# Tuning a minibinder against a DUF5615 protein

How does a small helical protein engage a surface where oily side chains lie among charged ones? Covering nonpolar groups is usually favorable, but stripping water from a charge is costly unless a partner compensates. The site considered here, on a DUF5615 domain-containing protein from Nitrospirota, spreads such a mixture across helix, strand and loop.

Target sequence: MVRFLIDQDVYRVTSDQLKAWGYDVVLAQDIGMQRAADRSLLLHAKETGRLLVTRDKDYGSLVFLEEICSSGVILLRMTPLSIDDVHKELRLFLQKYTEEELKYLFCVIEPHRFRIRHLKM

Starting binder: RRERLRALRRALDRWERRGGQAQLDAVVAAIRRVDSSELREAVRWWAVEADDNEPFMRRLRRVIRRVERRQ

Predicted starting complex, target first:
Amino acid sequence: MVRFLIDQDVYRVTSDQLKAWGYDVVLAQDIGMQRAADRSLLLHAKETGRLLVTRDKDYGSLVFLEEICSSGVILLRMTPLSIDDVHKELRLFLQKYTEEELKYLFCVIEPHRFRIRHLKM
Amino acid sequence: RRERLRALRRALDRWERRGGQAQLDAVVAAIRRVDSSELREAVRWWAVEADDNEPFMRRLRRVIRRVERRQ
């Protein structure tokens, strides 16, 4: 079962949707990390075996330029108007890969498509 | 300094020829070693914005030529 750590900037409707689909979801604010540095949140996700879900594009730089050792990351590129389309695409992405495969992916979810970058181990 | 840029060019040539994930990883690793804000910005754009790898490869070629001209 895929487990998630949800960054504070993710809409509540998205974390609720992940829960409704049956996933194990932890919110950053629920563990006192709502104001944690991006690096700290990413490392915590890895330490607890969770995929990080975020809307913050800066995680791309942390992963690929700063070499932060990370578990899988899901970057949501959405607005309030695109929530339903992004949720549909997120579900398709999560159904395509196993939990183990997801740990090695940096995925950008947009309306009607997702794009994958592989994380180096 | 000049060696790092040559190493990047060789990694990019291998990626263009072979197209594999290992070659792409080597290109990104080589970029980290070159002190160029333009190359680092190309990686940031690729990670989040690029549709696929071909536009990334073309952008890297242009930036590398520009950086080489300055040196």

Every structure here, and every verdict on whether a swap helps, hurts or leaves binding alone, is computed rather than measured. Each mutant is made from the current lead, the best design so far, and compared with it.

## 1. R to M at position 1

Applied to the starting binder, R to M at position 1 is predicted to favor binding. Neither side chain makes lasting contact with the target from this terminal loop, so the contacts do not explain the gain. The mutant becomes the current lead.

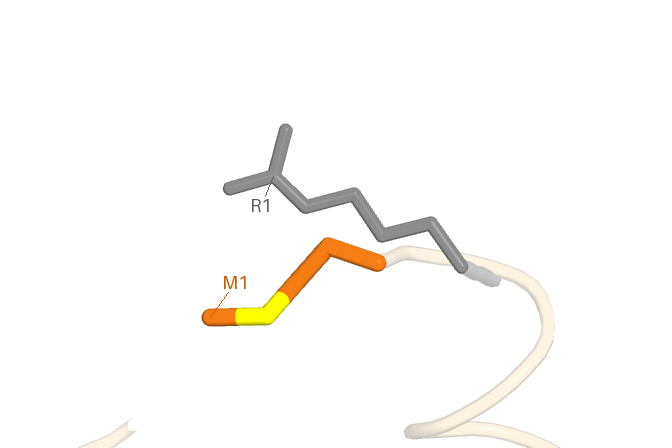
R to M at position 1, with no target residue near enough to draw; close-ups show the old side chain in gray, the new in orange and target residues in blue. These views use one predicted model apiece and draw its polar contacts as dashes; the text counts only contacts that most of the models share.

## 2. R to A at position 70

The binder with R to A at position 70 roughly matches the current lead in predicted binding. This helix 4 position has no stable partner on the target before or after. R70 stays.

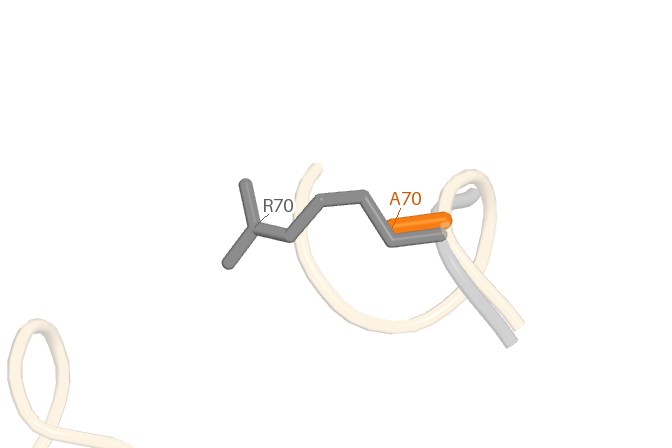
R to A at position 70, with no target residue close enough to show.

## 3. V to L at position 28

With V to L at position 28, the binder is expected to bind more tightly. In helix 2, valine only grazes target F64, whereas leucine, one carbon longer, rests against it. Elsewhere, binder I31 now meets target L65, binder R40 forms a salt bridge with target E66, and binder R44 leans on target K57. The extra reach plausibly fills a gap and settles the wider interface. L28 joins the current lead.

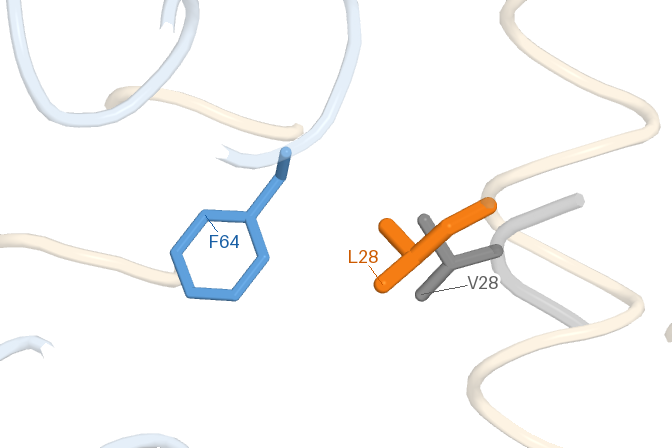
V to L at position 28, beside target F64.

## 4. D to G at position 35

Given D to G at position 35, the binder's modelled grip stays about the same. This loop residue engages the target in neither form, and D35 is retained.

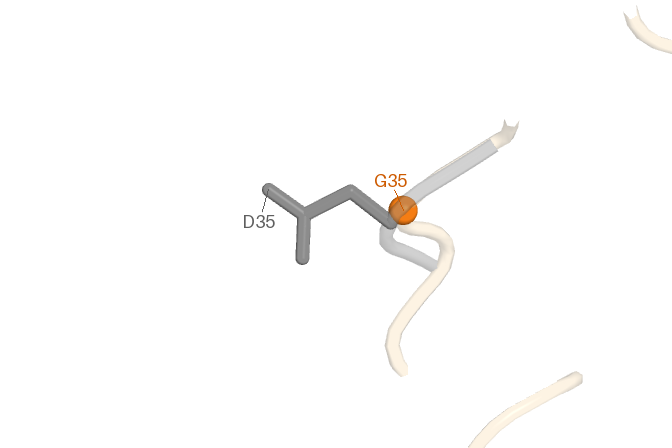
D to G at position 35, with no target residue within drawing range.

## 5. A to Y at position 47

On swapping A to Y at position 47, predicted binding suffers. The alanine, in helix 3, nestles against target G60, F64 and F106. Tyrosine keeps those neighbors and adds hydrogen bonds to the backbone of target K57 and S61. However, binder L28 and I31 lose their packing, and binder R40 loses its salt bridge. The ring probably props the proteins apart, costing more than its new bonds repay. A47 stays.

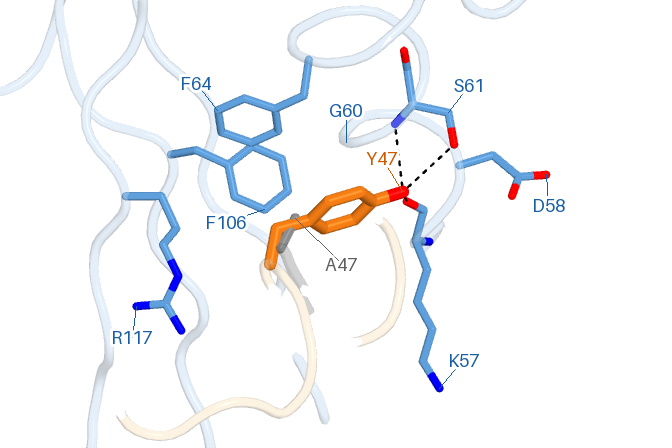
A to Y at position 47, among target residues including K57, G60, S61, F64 and F106.

## 6. A to W at position 47

Applied to the current lead, A to W at position 47 strongly disfavors computed binding. Beyond alanine's contacts, tryptophan reaches target S61 and L65 and hydrogen-bonds to the backbone of target K57. Binder R44 and V48 also gain polar contacts, but the losses seen with tyrosine recur, and binder R32 approaches the like charge of target K120. This spot seems to have room only for something small, and the swap is dropped.

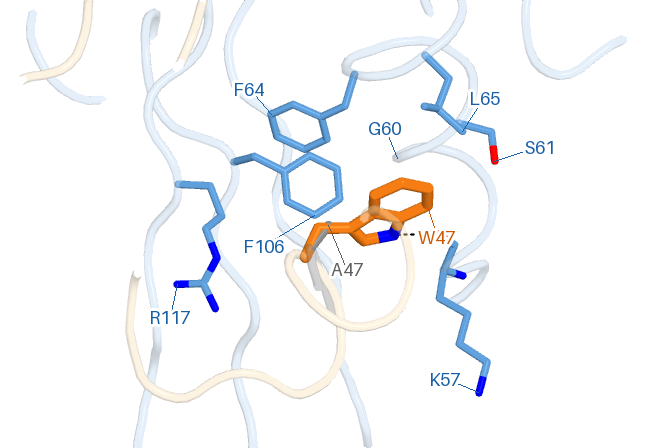
A to W at position 47, with target residues including K57, G60, F64, L65 and F106.

## 7. R to E at position 66

The mutant with R to E at position 66 is predicted to bind about as well as the current lead. Neither charge holds a target contact from this part of helix 4. Binder R32 stops packing against target E67, at no evident cost. The binder keeps R66.

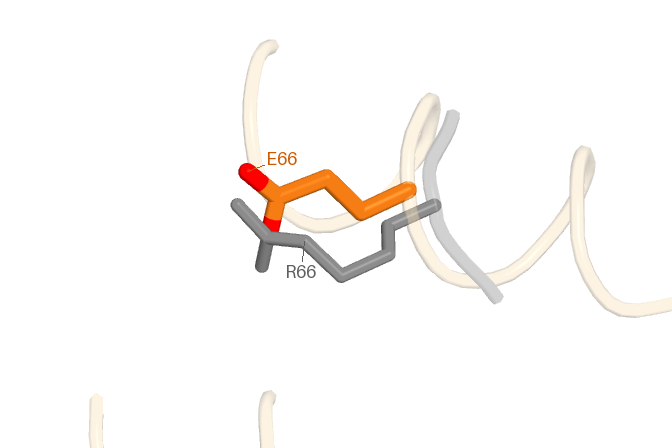
R to E at position 66, with no target residue near enough to appear.

## 8. V to Y at position 48

With V to Y at position 48, the binder is modelled to bind more loosely. Valine, in helix 3, fits among target K57, L75, R77 and F106, while its backbone hydrogen-bonds to target R115. Tyrosine preserves all of this except the F106 contact, but the packing of binder L28 and I31 and the salt bridge of binder R40 disappear. Excess bulk is again the likely cause. V48 stays.

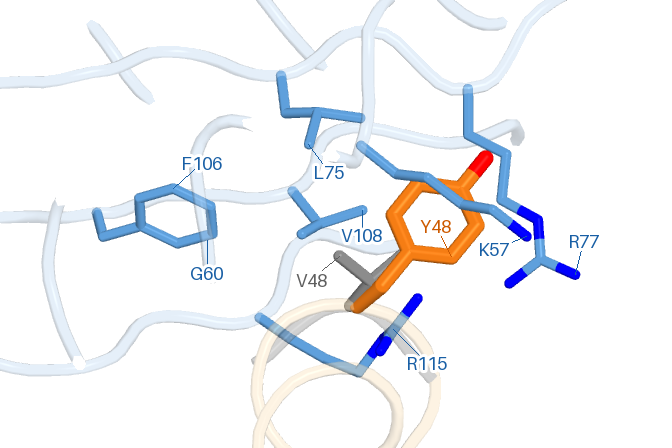
V to Y at position 48, amid target residues including K57, L75, R77, F106 and R115.

## 9. W to Q at position 46

Once W to Q at position 46 is present, the binder's hold is predicted to loosen sharply. The helix 3 tryptophan lies against target F64 and R117 and makes a backbone hydrogen bond to the latter. With glutamine, no reliable bound arrangement emerges. A broad indole suits both an aromatic neighbor and arginine's flat charged group, and a smaller amide presumably cannot substitute. W46 is kept.

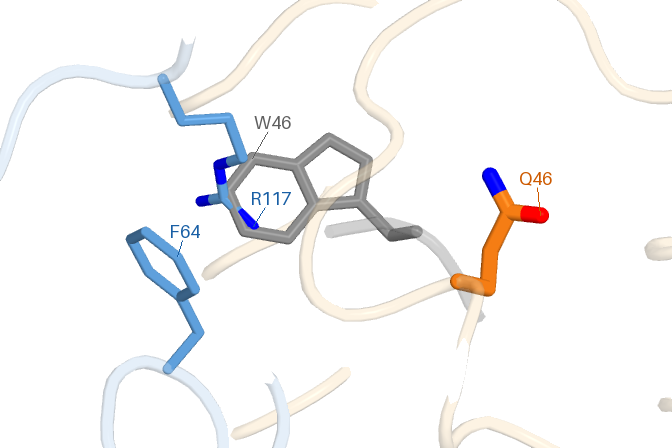
W to Q at position 46, with target F64 and R117.

## 10. V to R at position 43

As for V to R at position 43, computed binding suffers badly. Valine presses on target L65 from helix 3, whereas the arginine mutant cannot be placed on the target with confidence. A long, charged side chain is probably hard to accommodate at this nonpolar contact. V43 remains.

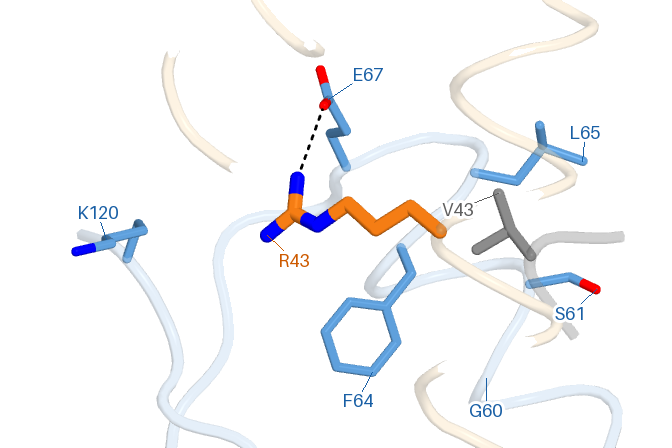
V to R at position 43, near target residues including S61, F64 and L65.

## 11. R to L at position 40

Made in the current lead, R to L at position 40 heavily disfavors predicted binding. This helix 3 arginine both packs against target L65 and pairs with target E66. Leucine manages only the packing, while binder I31 leaves target L65 and binder R44 leaves target S61. The salt bridge may help anchor this side of the interface. R40 stays.

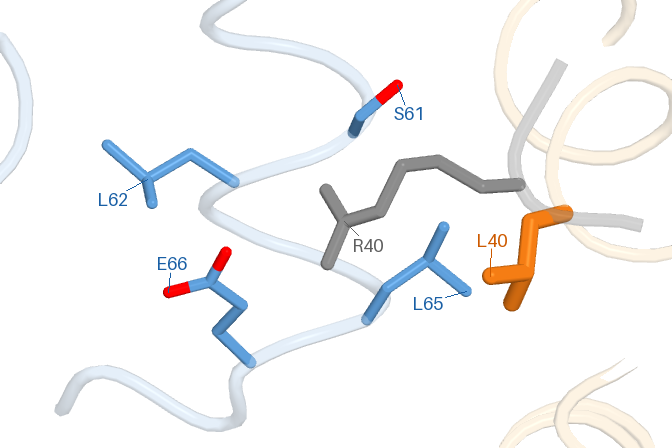
R to L at position 40, with target S61, L62, L65 and E66.

## 12. E to L at position 49

The binder with E to L at position 49 is expected to underperform the current lead. At the end of helix 3, glutamate forms salt bridges with target K57 and R77. Leucine merely brushes target R77 and R115, and the binder also loses its L28 and I31 packing and R40 salt bridge. This basic patch appears to need a countercharge, and E49 is retained.

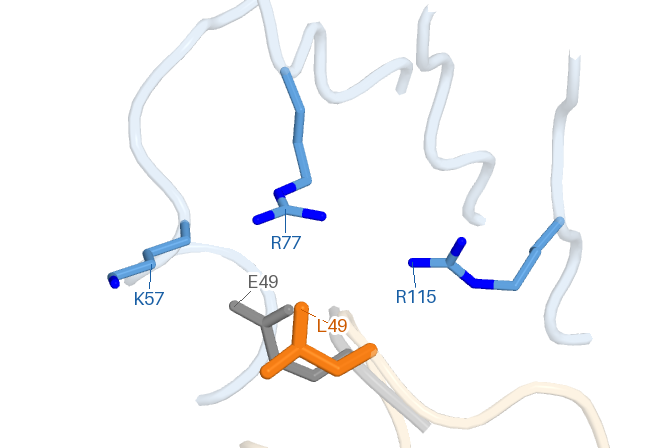
E to L at position 49, facing target K57, R77 and R115.

## 13. R to A at position 32

With R to A at position 32, the binder is predicted to bind more tightly. The helix 2 arginine touches target L65 and forms a salt bridge with target E67. Alanine keeps only the L65 contact, and binder R44 comes off target S61. These losses do not explain the gain, though an exposed salt bridge may not repay the cost of immobilizing a long side chain, and alanine suits helices well. A32 joins the current lead.

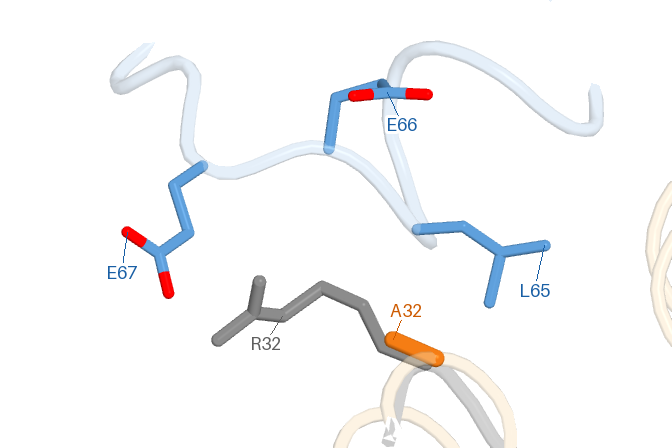
R to A at position 32, alongside target L65, E66 and E67.

## 14. E to R at position 49

Given E to R at position 49, the binder's computed hold loosens. Where glutamate pairs with target K57 and R77, arginine sets a positive charge beside them, although it does pack against R77. Binder R44 also nears the charge of target K57, and binder V48 loses touch with target R77. Lost attraction and added repulsion are the likely reasons. E49 stays.

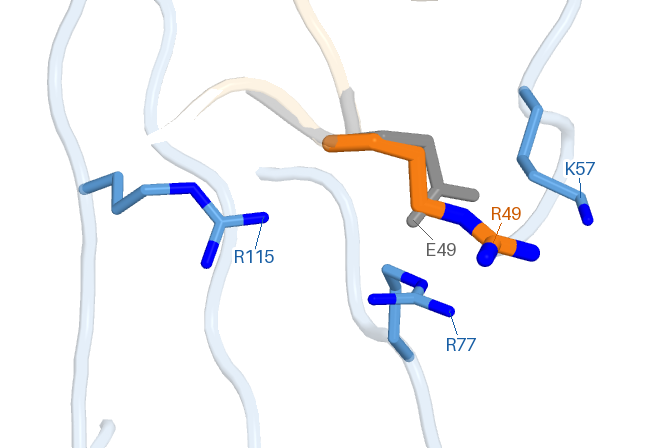
E to R at position 49, with target K57, R77 and R115.

## 15. D to E at position 51

On swapping D to E at position 51, predicted binding is essentially unaffected. Either acid reaches from this loop to form a salt bridge with target R113, suggesting some tolerance for length. Binder R44 regains contact with target S61 without clear benefit, and D51 remains.

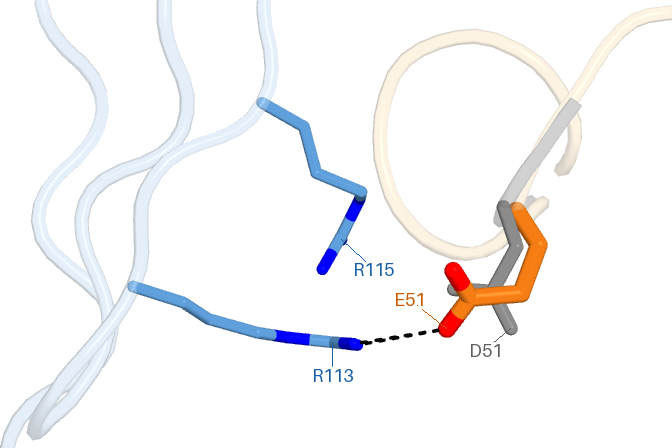
D to E at position 51, beside target R113 and R115.

## 16. V to E at position 43

Applied to the current lead, V to E at position 43 greatly disfavors modelled binding. Valine sits against target L65, but the glutamate mutant yields no trustworthy complex. Since either sign of charge fares badly here, the trouble is probably the burial of charge against a nonpolar surface. V43 is kept.

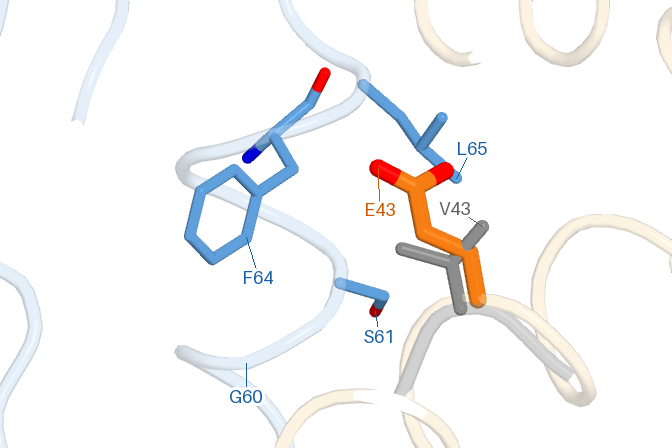
V to E at position 43, laid onto the earlier design's pose, with target G60, S61, F64 and L65.

## 17. R to F at position 40

The binder with R to F at position 40 falls short of the current lead in predicted binding. Phenylalanine still contacts target L65 but cannot form the salt bridge with target E66. As with leucine, hydrophobic contact alone seems insufficient, and R40 stays.

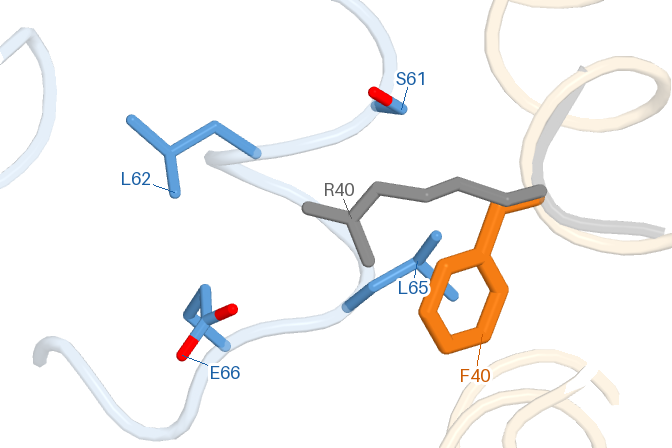
R to F at position 40, near target S61, L62, L65 and E66.

## The final design

Mutant 13 is the best overall and is predicted to bind far better than the start. It carries R to M at position 1, V to L at position 28 and R to A at position 32.

Final sequence: MRERLRALRRALDRWERRGGQAQLDAVLAAIARVDSSELREAVRWWAVEADDNEPFMRRLRRVIRRVERRQ

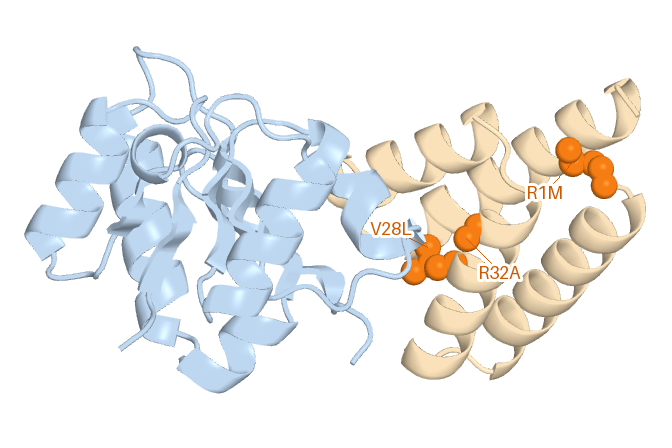
The final complex, with the target pale blue, the binder pale orange and side chains that differ from the start as orange spheres.

## What this target wants

The predictions favor a close-fitting nonpolar face over target F64 and L65. On the binder, that means leucine at 28, a compact hydrophobic residue at 43 and a broad aromatic at 46, supported by I31 and a small residue at 32. Next to target F106, they favor alanine at binder position 47 and valine at 48. Backbone hydrogen bonds from binder positions 46, 48 and 50 tie this segment to the target strand bearing R115 and R117.

Around that core, the favored design pairs charges: binder R40 with target E66, binder E49 with target K57 and R77, and either acid at binder position 51 with target R113.

The predictions argue against large rings at binder positions 47 and 48, charge at 43, a smaller polar residue at 46, nonpolar replacements at 40 or 49, and positive charge at 49. They also suggest judging each new contact by what happens to the rest of the interface.